Mutations in a minibinder modelled against a Paraburkholderia putative OB-fold protein

A lone aspartate supplied the only acidic side chain at the binding site on the target, a putative OB-fold protein from Paraburkholderia. The starting design was a 63-residue minibinder. All structures and binding effects described here were predicted, not measured.

Target sequence: MSHVIPDSIERPVWAIPGSIVYASDGSPRVMAGVCRHCGQSVFPPPKVCPACWEETIDKIEVPSTGTVYTYSVVHSGRAGWKTPYVLAFVDFKERNVRVAGIVQCPEGWRPELDSIVRVGTGIVCNDANGEPVYAHCFLPE

Starting binder sequence: QIKLATVVLRDKIIEIYLEDDRIKIIVYDLDGNILDEEYYPNLREAEKKDDVSYFIDFFLLDR

The aspartate, target Asp114, formed a salt bridge with binder Arg10. The binder's first strand ran alongside the target's Tyr69 to Ser76 stretch, with backbone hydrogen bonds from binder Leu4, Thr6 and Val8. Its second helix rested Tyr54, Phe55 and Phe58 on neighbouring, largely nonpolar target surface. Each round mutated the baseline, the best design up to that point, which was initially the starting design.

1. The binder bearing serine in place of Thr6, methionine in place of Phe55 and isoleucine in place of Leu61 was predicted to perform like the baseline. Ser6 kept the backbone bond to target Val73, which does not need threonine's methyl group. The binder repositioned: Met55 only grazed target Ser72, where phenylalanine had covered Ser72 and Val74, and loop residue 61 left target Ile9. The mutations were not retained.

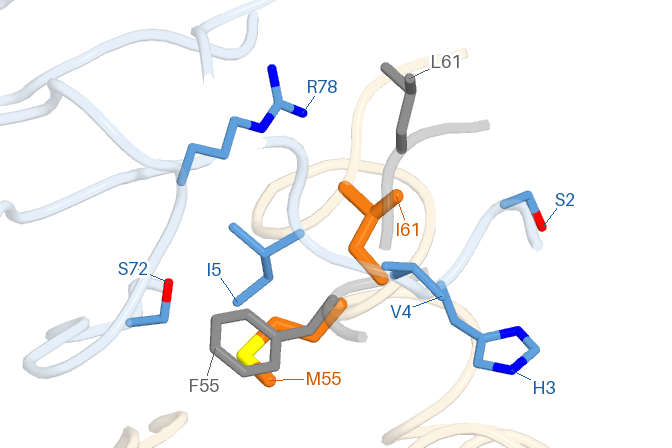
Ile61 and Met55 near target Ile5, Ser72 and Arg78, with the old binder overlaid on the new pose; old side chains are gray, new ones orange and target residues blue. Here and below, any dashes link polar atoms that lie close in one sampled model; some don't hold up in repeat predictions, and the text doesn't count them.

2. For methionine in place of Val8 with alanine in place of Pro41, the computed effect on binding was null. Met8 preserved the backbone bond and packing with target Tyr71 but lost target Leu113, while loop residue 41 gave up a marginal contact with target Val4. The longer strand side chain brought no evident benefit, and the baseline stood.

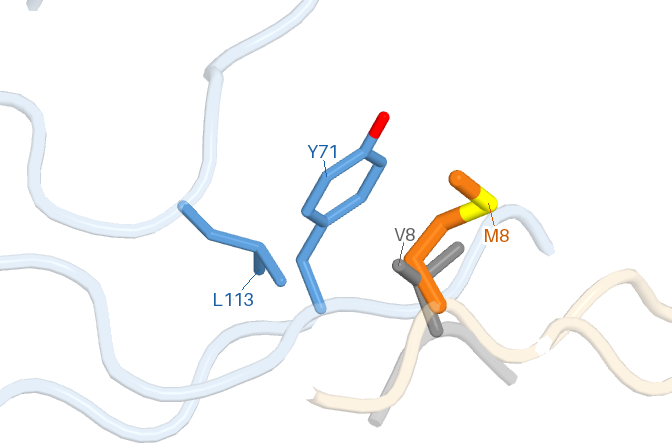
Methionine in place of Val8, with target Tyr71 and Leu113.

3. Predicted binding by the variant with tryptophan in place of Leu60 and arginine in place of Leu61 resembled that of the baseline. At the end of the second helix, Trp60 reached target Ile5, Gly77 and Arg78, where leucine had no stable partner. Arg61 traded target Ile9 for Val13, and binder Phe55 gained target Thr70 and Tyr71. The broader contact yielded no advantage and was not carried forward.

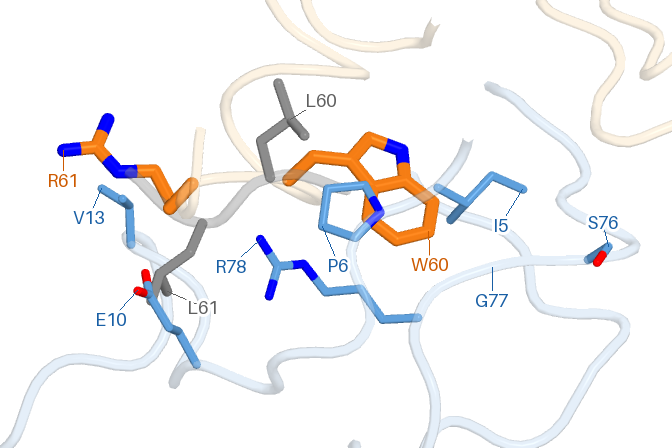
Trp60 and Arg61, with target Ile5, Val13, Gly77 and Arg78.

4. The binder bearing alanine in place of Asp21, glutamine in place of Leu43 and leucine in place of Phe58 matched the baseline in prediction. Loop residue 21 and first-helix residue 43 lost touch with the target's N-terminal segment. As the binder shifted, residue 58 moved from target Val13 and Trp14 to Phe89, another hydrophobic partner. The N-terminal contacts appeared dispensable, and the baseline was unchanged.

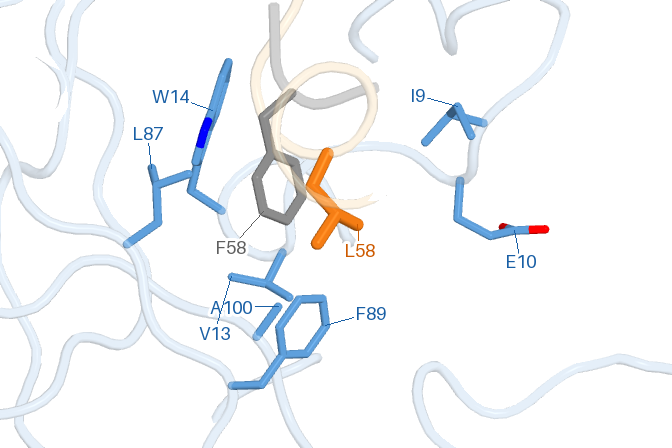
Leucine in place of Phe58, with target Val13, Trp14 and Phe89.

5. Phenylalanine in place of Tyr54, asparagine in place of Phe58 and tyrosine in place of Phe59 together had a neutral predicted effect. Phe54 still lay against target Phe89 without the hydroxyl. Asn58 surrendered target Val13 and Trp14, whereas Tyr59 settled on target Leu87 after phenylalanine had merely brushed Gly77 and Tyr85. Gains and losses along the helix may have cancelled, and none of the mutations was kept.

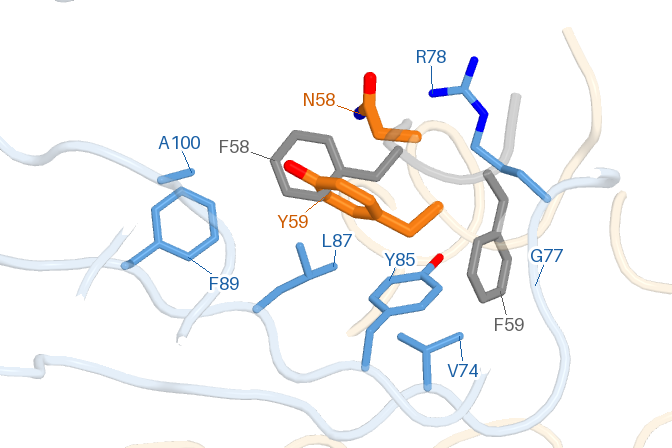
Tyr59 and Asn58, with target Gly77, Arg78, Tyr85 and Leu87.

6. With glycine in place of Asp21, isoleucine in place of Phe58 and glutamate in place of Leu61, modelled binding stayed level with the baseline. Gly21 had no lasting target contact. In a shifted pose, Ile58 exchanged packing on target Val13 and Trp14 for a backbone hydrogen bond to target Arg78. Glu61 left target Ile9 and approached Arg78 only loosely, forming no salt bridge despite their opposite charges. The starting design remained the baseline.

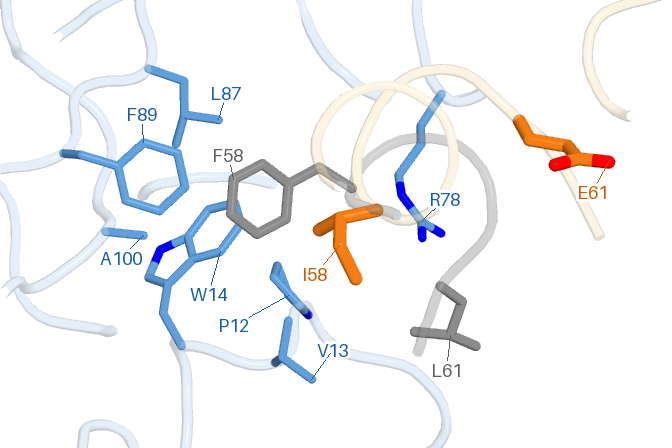
Ile58 and Glu61, with target Val13, Trp14 and Arg78.

7. The binder bearing isoleucine in place of Val7, lysine in place of Asp50 and asparagine in place of Phe59 was predicted to outperform the baseline. Asn59 hydrogen-bonded to target Arg78, replacing a ring that had made only glancing contacts. The binder reoriented, and its Phe58 left target Val13 and gained Trp81. Ile7 touched target Tyr71 and Ser72 lightly, and loop residue 50 had no stable partner before or after. A polar side chain may have suited the Arg78 loop, but no mutation was tested alone. All three entered the new baseline.

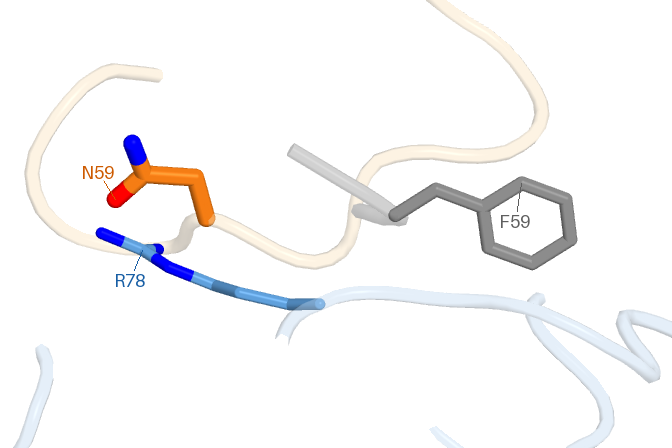
Asparagine in place of Phe59 beside target Arg78, with the old binder overlaid on the new pose.

8. The computed effect of lysine in place of Arg10, valine in place of Phe55 and asparagine in place of Phe58 was null. Lys10 retained the salt bridge to target Asp114 and packing with Tyr69, but lost the hydrogen bond to the Tyr69 backbone and contact with Thr70 and Leu113. Both smaller helix residues loosened their contacts, with Asn58 leaving target Trp81, Leu87 and Ile102. Binder Tyr54 may have compensated by reaching target Leu87 and Ala100 as the pose changed. The baseline was kept.

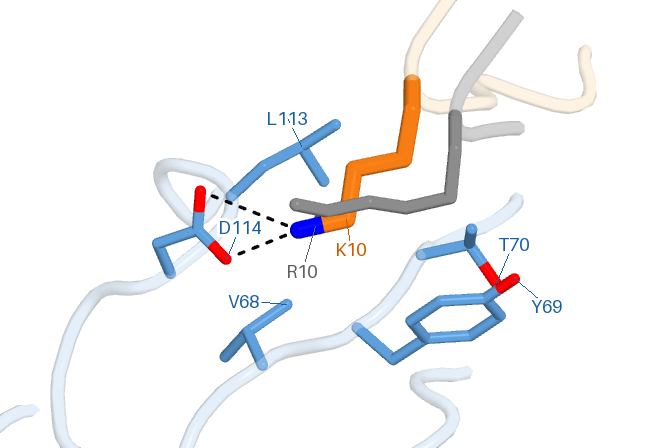
Lysine in place of Arg10, with target Tyr69, Thr70, Leu113 and Asp114.

9. Predicted binding with phenylalanine in place of both Leu4 and Leu61 resembled that of the baseline. Phe4 kept the backbone bonds to target His75 and Ser76, as expected of an interaction made by the main chain. Phe61 moved from target Ala15 to Ile16 and His136, and binder Ala5 gained target Val74. Neither ring was carried forward.

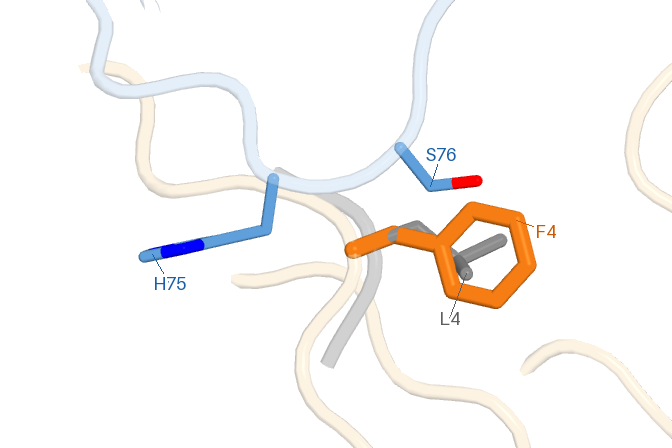
Phenylalanine in place of Leu4, with target His75 and Ser76.

10. The binder bearing isoleucine in place of Leu9 and leucine in place of Phe58 underperformed the baseline in prediction. Ile9, just past the first strand, still contacted target Thr70, but its neighbour Arg10 no longer did. Leu58 made only slight contacts where phenylalanine had nestled against target Trp81, Leu87 and Ile102. Since asparagine at 58 had been tolerated in round 8, loss of the ring was an incomplete explanation, and branching near the backbone at 9 may have contributed. Both mutations were dropped.

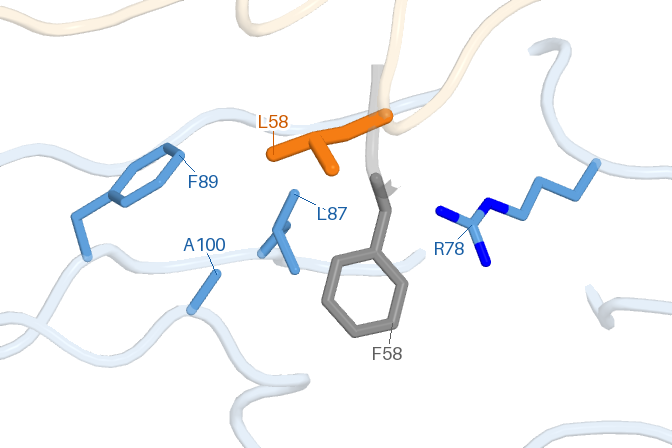
Leucine in place of Phe58 near target Arg78, Leu87, Phe89 and Ala100, with the old binder overlaid on the new pose.

11. Threonine in place of Val8, tyrosine in place of Phe58 and serine in place of Asn59 had no clear predicted effect. Threonine, similar in shape to valine, preserved the contacts with target Tyr71 and Leu113. Tyr58 kept target Trp81, though not Leu87 or Ile102, and Ser59 maintained a hydrogen bond to target Arg78. These conservative mutations left the baseline in place.

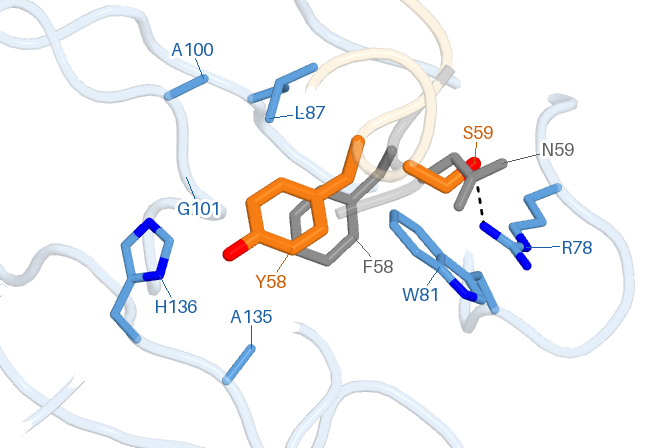
Tyr58 and Ser59, with target Arg78, Trp81 and Leu87.

12. Modelled binding with histidine in place of Ile7, glutamate in place of Val8 and tryptophan in place of Leu9 trailed far behind that of the baseline. His7 gained a hydrogen bond to target Ser72 and contact with Phe89, and Trp9 extended to target Tyr69. However, Glu8 lost target Leu113, the binder shifted, and its Phe58 left target Trp81. Met8 had lost Leu113 harmlessly, so a charge beside target Tyr71, or crowding by the new rings, seemed a likelier cause. The variant was discarded.

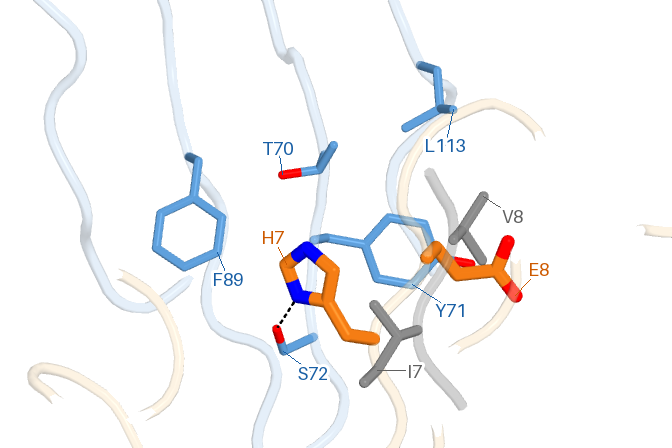
Glu8 and His7, with target Tyr71, Ser72, Phe89 and Leu113.

13. The binder bearing arginine in place of Leu4, tyrosine in place of Leu60 and methionine in place of Leu61 was predicted to perform like the baseline. Arg4 added a hydrogen bond to target Ser76, and Met61 stayed on target Ala15. Tyr60 spread beyond Ala15 to a target patch including Trp81, Ile102 and His136, hydrogen-bonding to the backbone of the last two. The contacts did not explain why so much added interface gave no gain. The baseline stood.

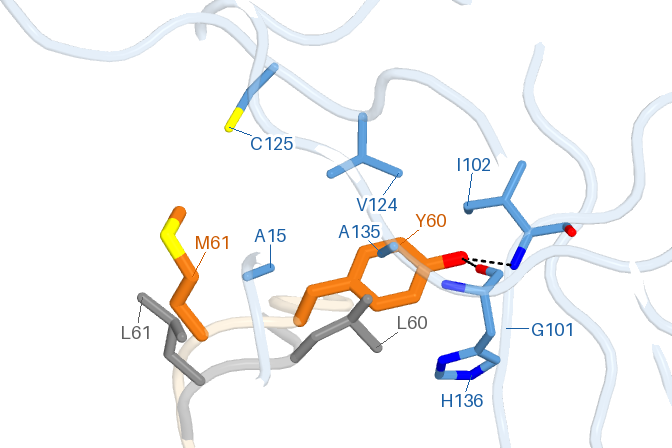
Tyr60 and Met61, with target Ala15, Ile102, Val124 and His136.

14. For glutamate in place of Lys3 with methionine in place of Leu60, the computed effect on binding was favorable. Residue 3 remained against target His75, where an acid might be more compatible than lysine with a protonatable histidine, although no salt bridge appeared. Met60 left target Ala15 and only skimmed Ser76, while the repositioned binder brought Phe58 onto target Trp14. The contributions could not be separated, and both mutations joined the baseline.

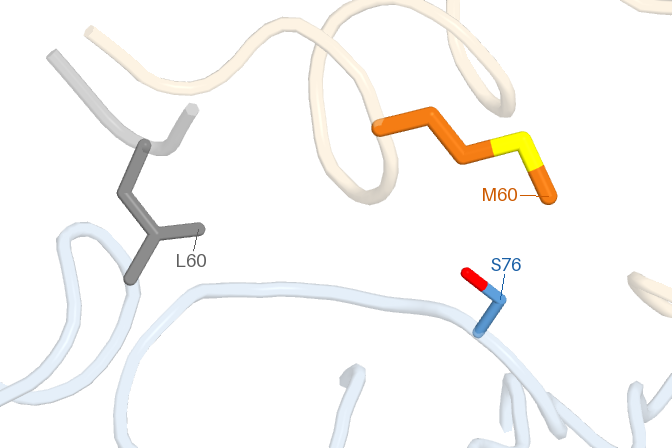
Methionine in place of Leu60 near target Ser76, with the old binder overlaid on the new pose.

15. Predicted binding with tryptophan in place of Thr6 and serine in place of Ile7 fell short of the baseline. Trp6 kept its backbone bond and added packing with target Tyr71 and Val73. Ser7 added a hydrogen bond to target Ser72, and binder Ala5 gained target Val74. These gains did not account for the decline, which might have reflected reduced hydrophobic bulk at 7 or excess bulk at 6. Neither mutation was retained.

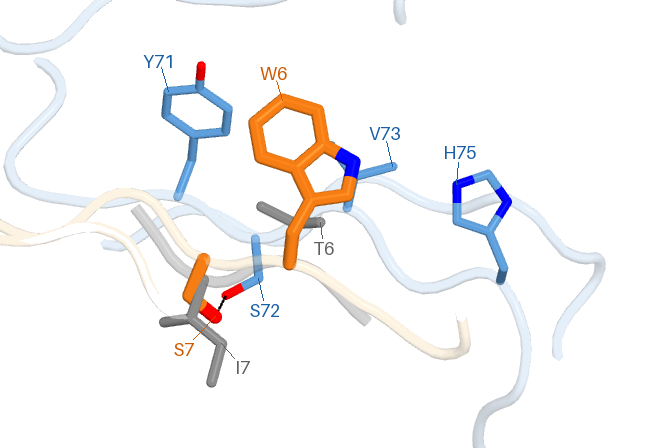
Trp6 and Ser7, with target Tyr71, Ser72 and Val73.

16. The binder bearing phenylalanine in place of Glu3, glutamine in place of Leu4 and isoleucine in place of Thr6 was predicted to underperform the baseline. Phe3 stayed on target His75, Gln4 added a hydrogen bond to Ser76, and Ile6 packed against Val73. The binder shifted, however: its Phe55 exchanged packing with target Ser72 and Val74 for Phe89 and a backbone bond to Ser72, and its Phe58 lost target Trp14. Displacement of the helix may have outweighed the strand's gains, and the variant was set aside.

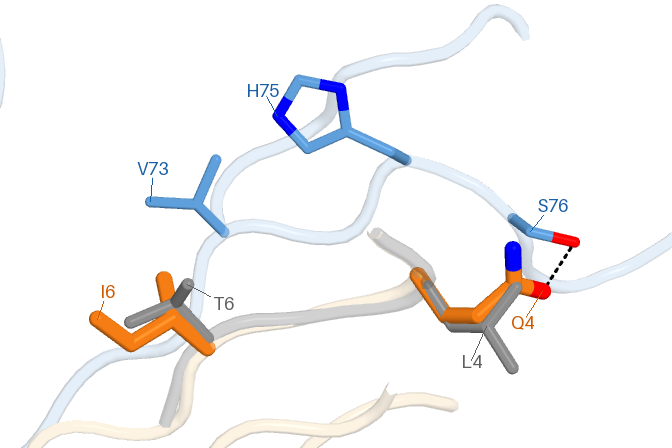
Gln4 and Ile6, with target Val73, His75 and Ser76.

17. Leucine in place of Ala5, tyrosine in place of Ile7 and phenylalanine in place of Asn59 had a strongly unfavorable predicted effect. Leu5 pressed on target Val74, and Tyr7 remained on Ser72. Asn59 had contacted target Val74 and hydrogen-bonded to Tyr85 and the Arg78 backbone. Phe59 kept a backbone bond to Tyr85 but lost Arg78, lying instead against a patch including target Trp81 and Leu87. In the altered pose, binder Val8, Arg10 and Phe55 lost target Leu113, Thr70 and Val74, respectively. The larger side chains may have pushed the interface out of alignment, and none was kept.

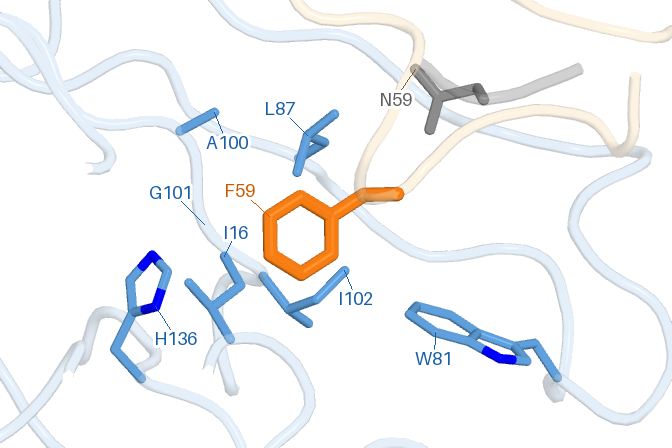
Phenylalanine in place of Asn59 near target Trp81, Leu87, Ala100 and His136, with the old binder overlaid on the new pose.

18. Modelled binding with lysine in place of Glu3, tyrosine in place of Phe55 and threonine in place of Asn59 trailed that of the baseline. Lys3 still met target His75, but the binder moved, and Tyr55 traded target Val74 for Phe89. Thr59 lost asparagine's hydrogen bonds, and binder Phe58 came away from target Arg78 and Trp81. Release of this target loop was a plausible cause, though reversing the charge at 3 could also have mattered. The baseline was retained.

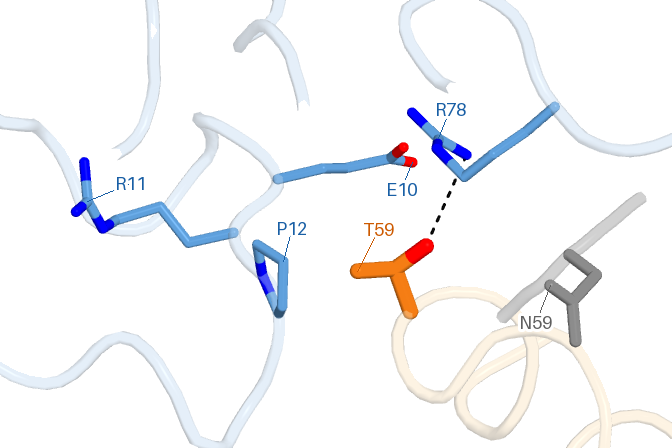
Threonine in place of Asn59 near target Pro12 and Arg78, with the old binder overlaid on the new pose.

The best design was that of round 14, carrying Glu3, Ile7, Lys50, Asn59 and Met60. It was predicted to bind far better than the starting design, with a confidently modelled interface.

Final binder sequence: QIELATIVLRDKIIEIYLEDDRIKIIVYDLDGNILDEEYYPNLREAEKKKDVSYFIDFNMLDR

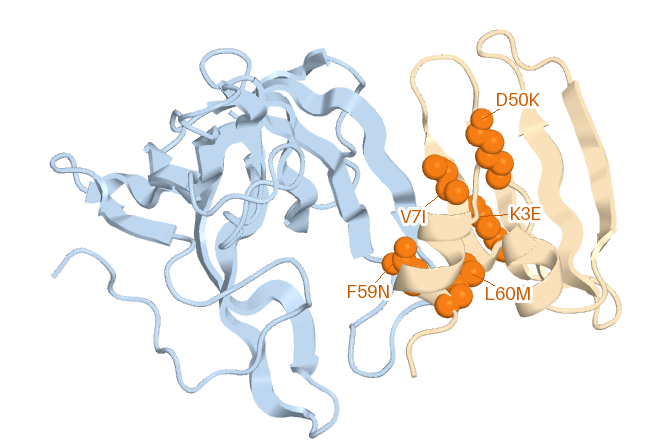
The final complex, with the target in pale blue, the binder in pale orange and side chains that differ from the start as orange spheres.

The predictions favored a binder strand paired with target Tyr71, Val73, His75 and Ser76 through the backbone of residues 8, 6 and 4. Position 4 accepted varied side chains, while 6 suited threonine or serine and 8 an uncharged residue. Glutamate at 3, isoleucine at 7 and leucine at 9 were preferred, and a basic residue at 10 maintained the salt bridge to target Asp114.

On the second helix, the predictions favored a small polar residue at 59, asparagine or serine, able to hydrogen-bond with target Arg78. In the best design, binder Asp62 also formed a salt bridge with that arginine. Phe55 covered target Ser72 and Val74, and Phe58 met Trp14, Arg78 and Trp81, although both positions tolerated some substitution. Features to avoid, all inferred from combined mutations, were large rings at 6, 7 or 9, a charge at 8, and changes that pulled residue 59 off the Arg78 loop. Extra contact from aromatic residues at 60 or 61 brought no predicted benefit.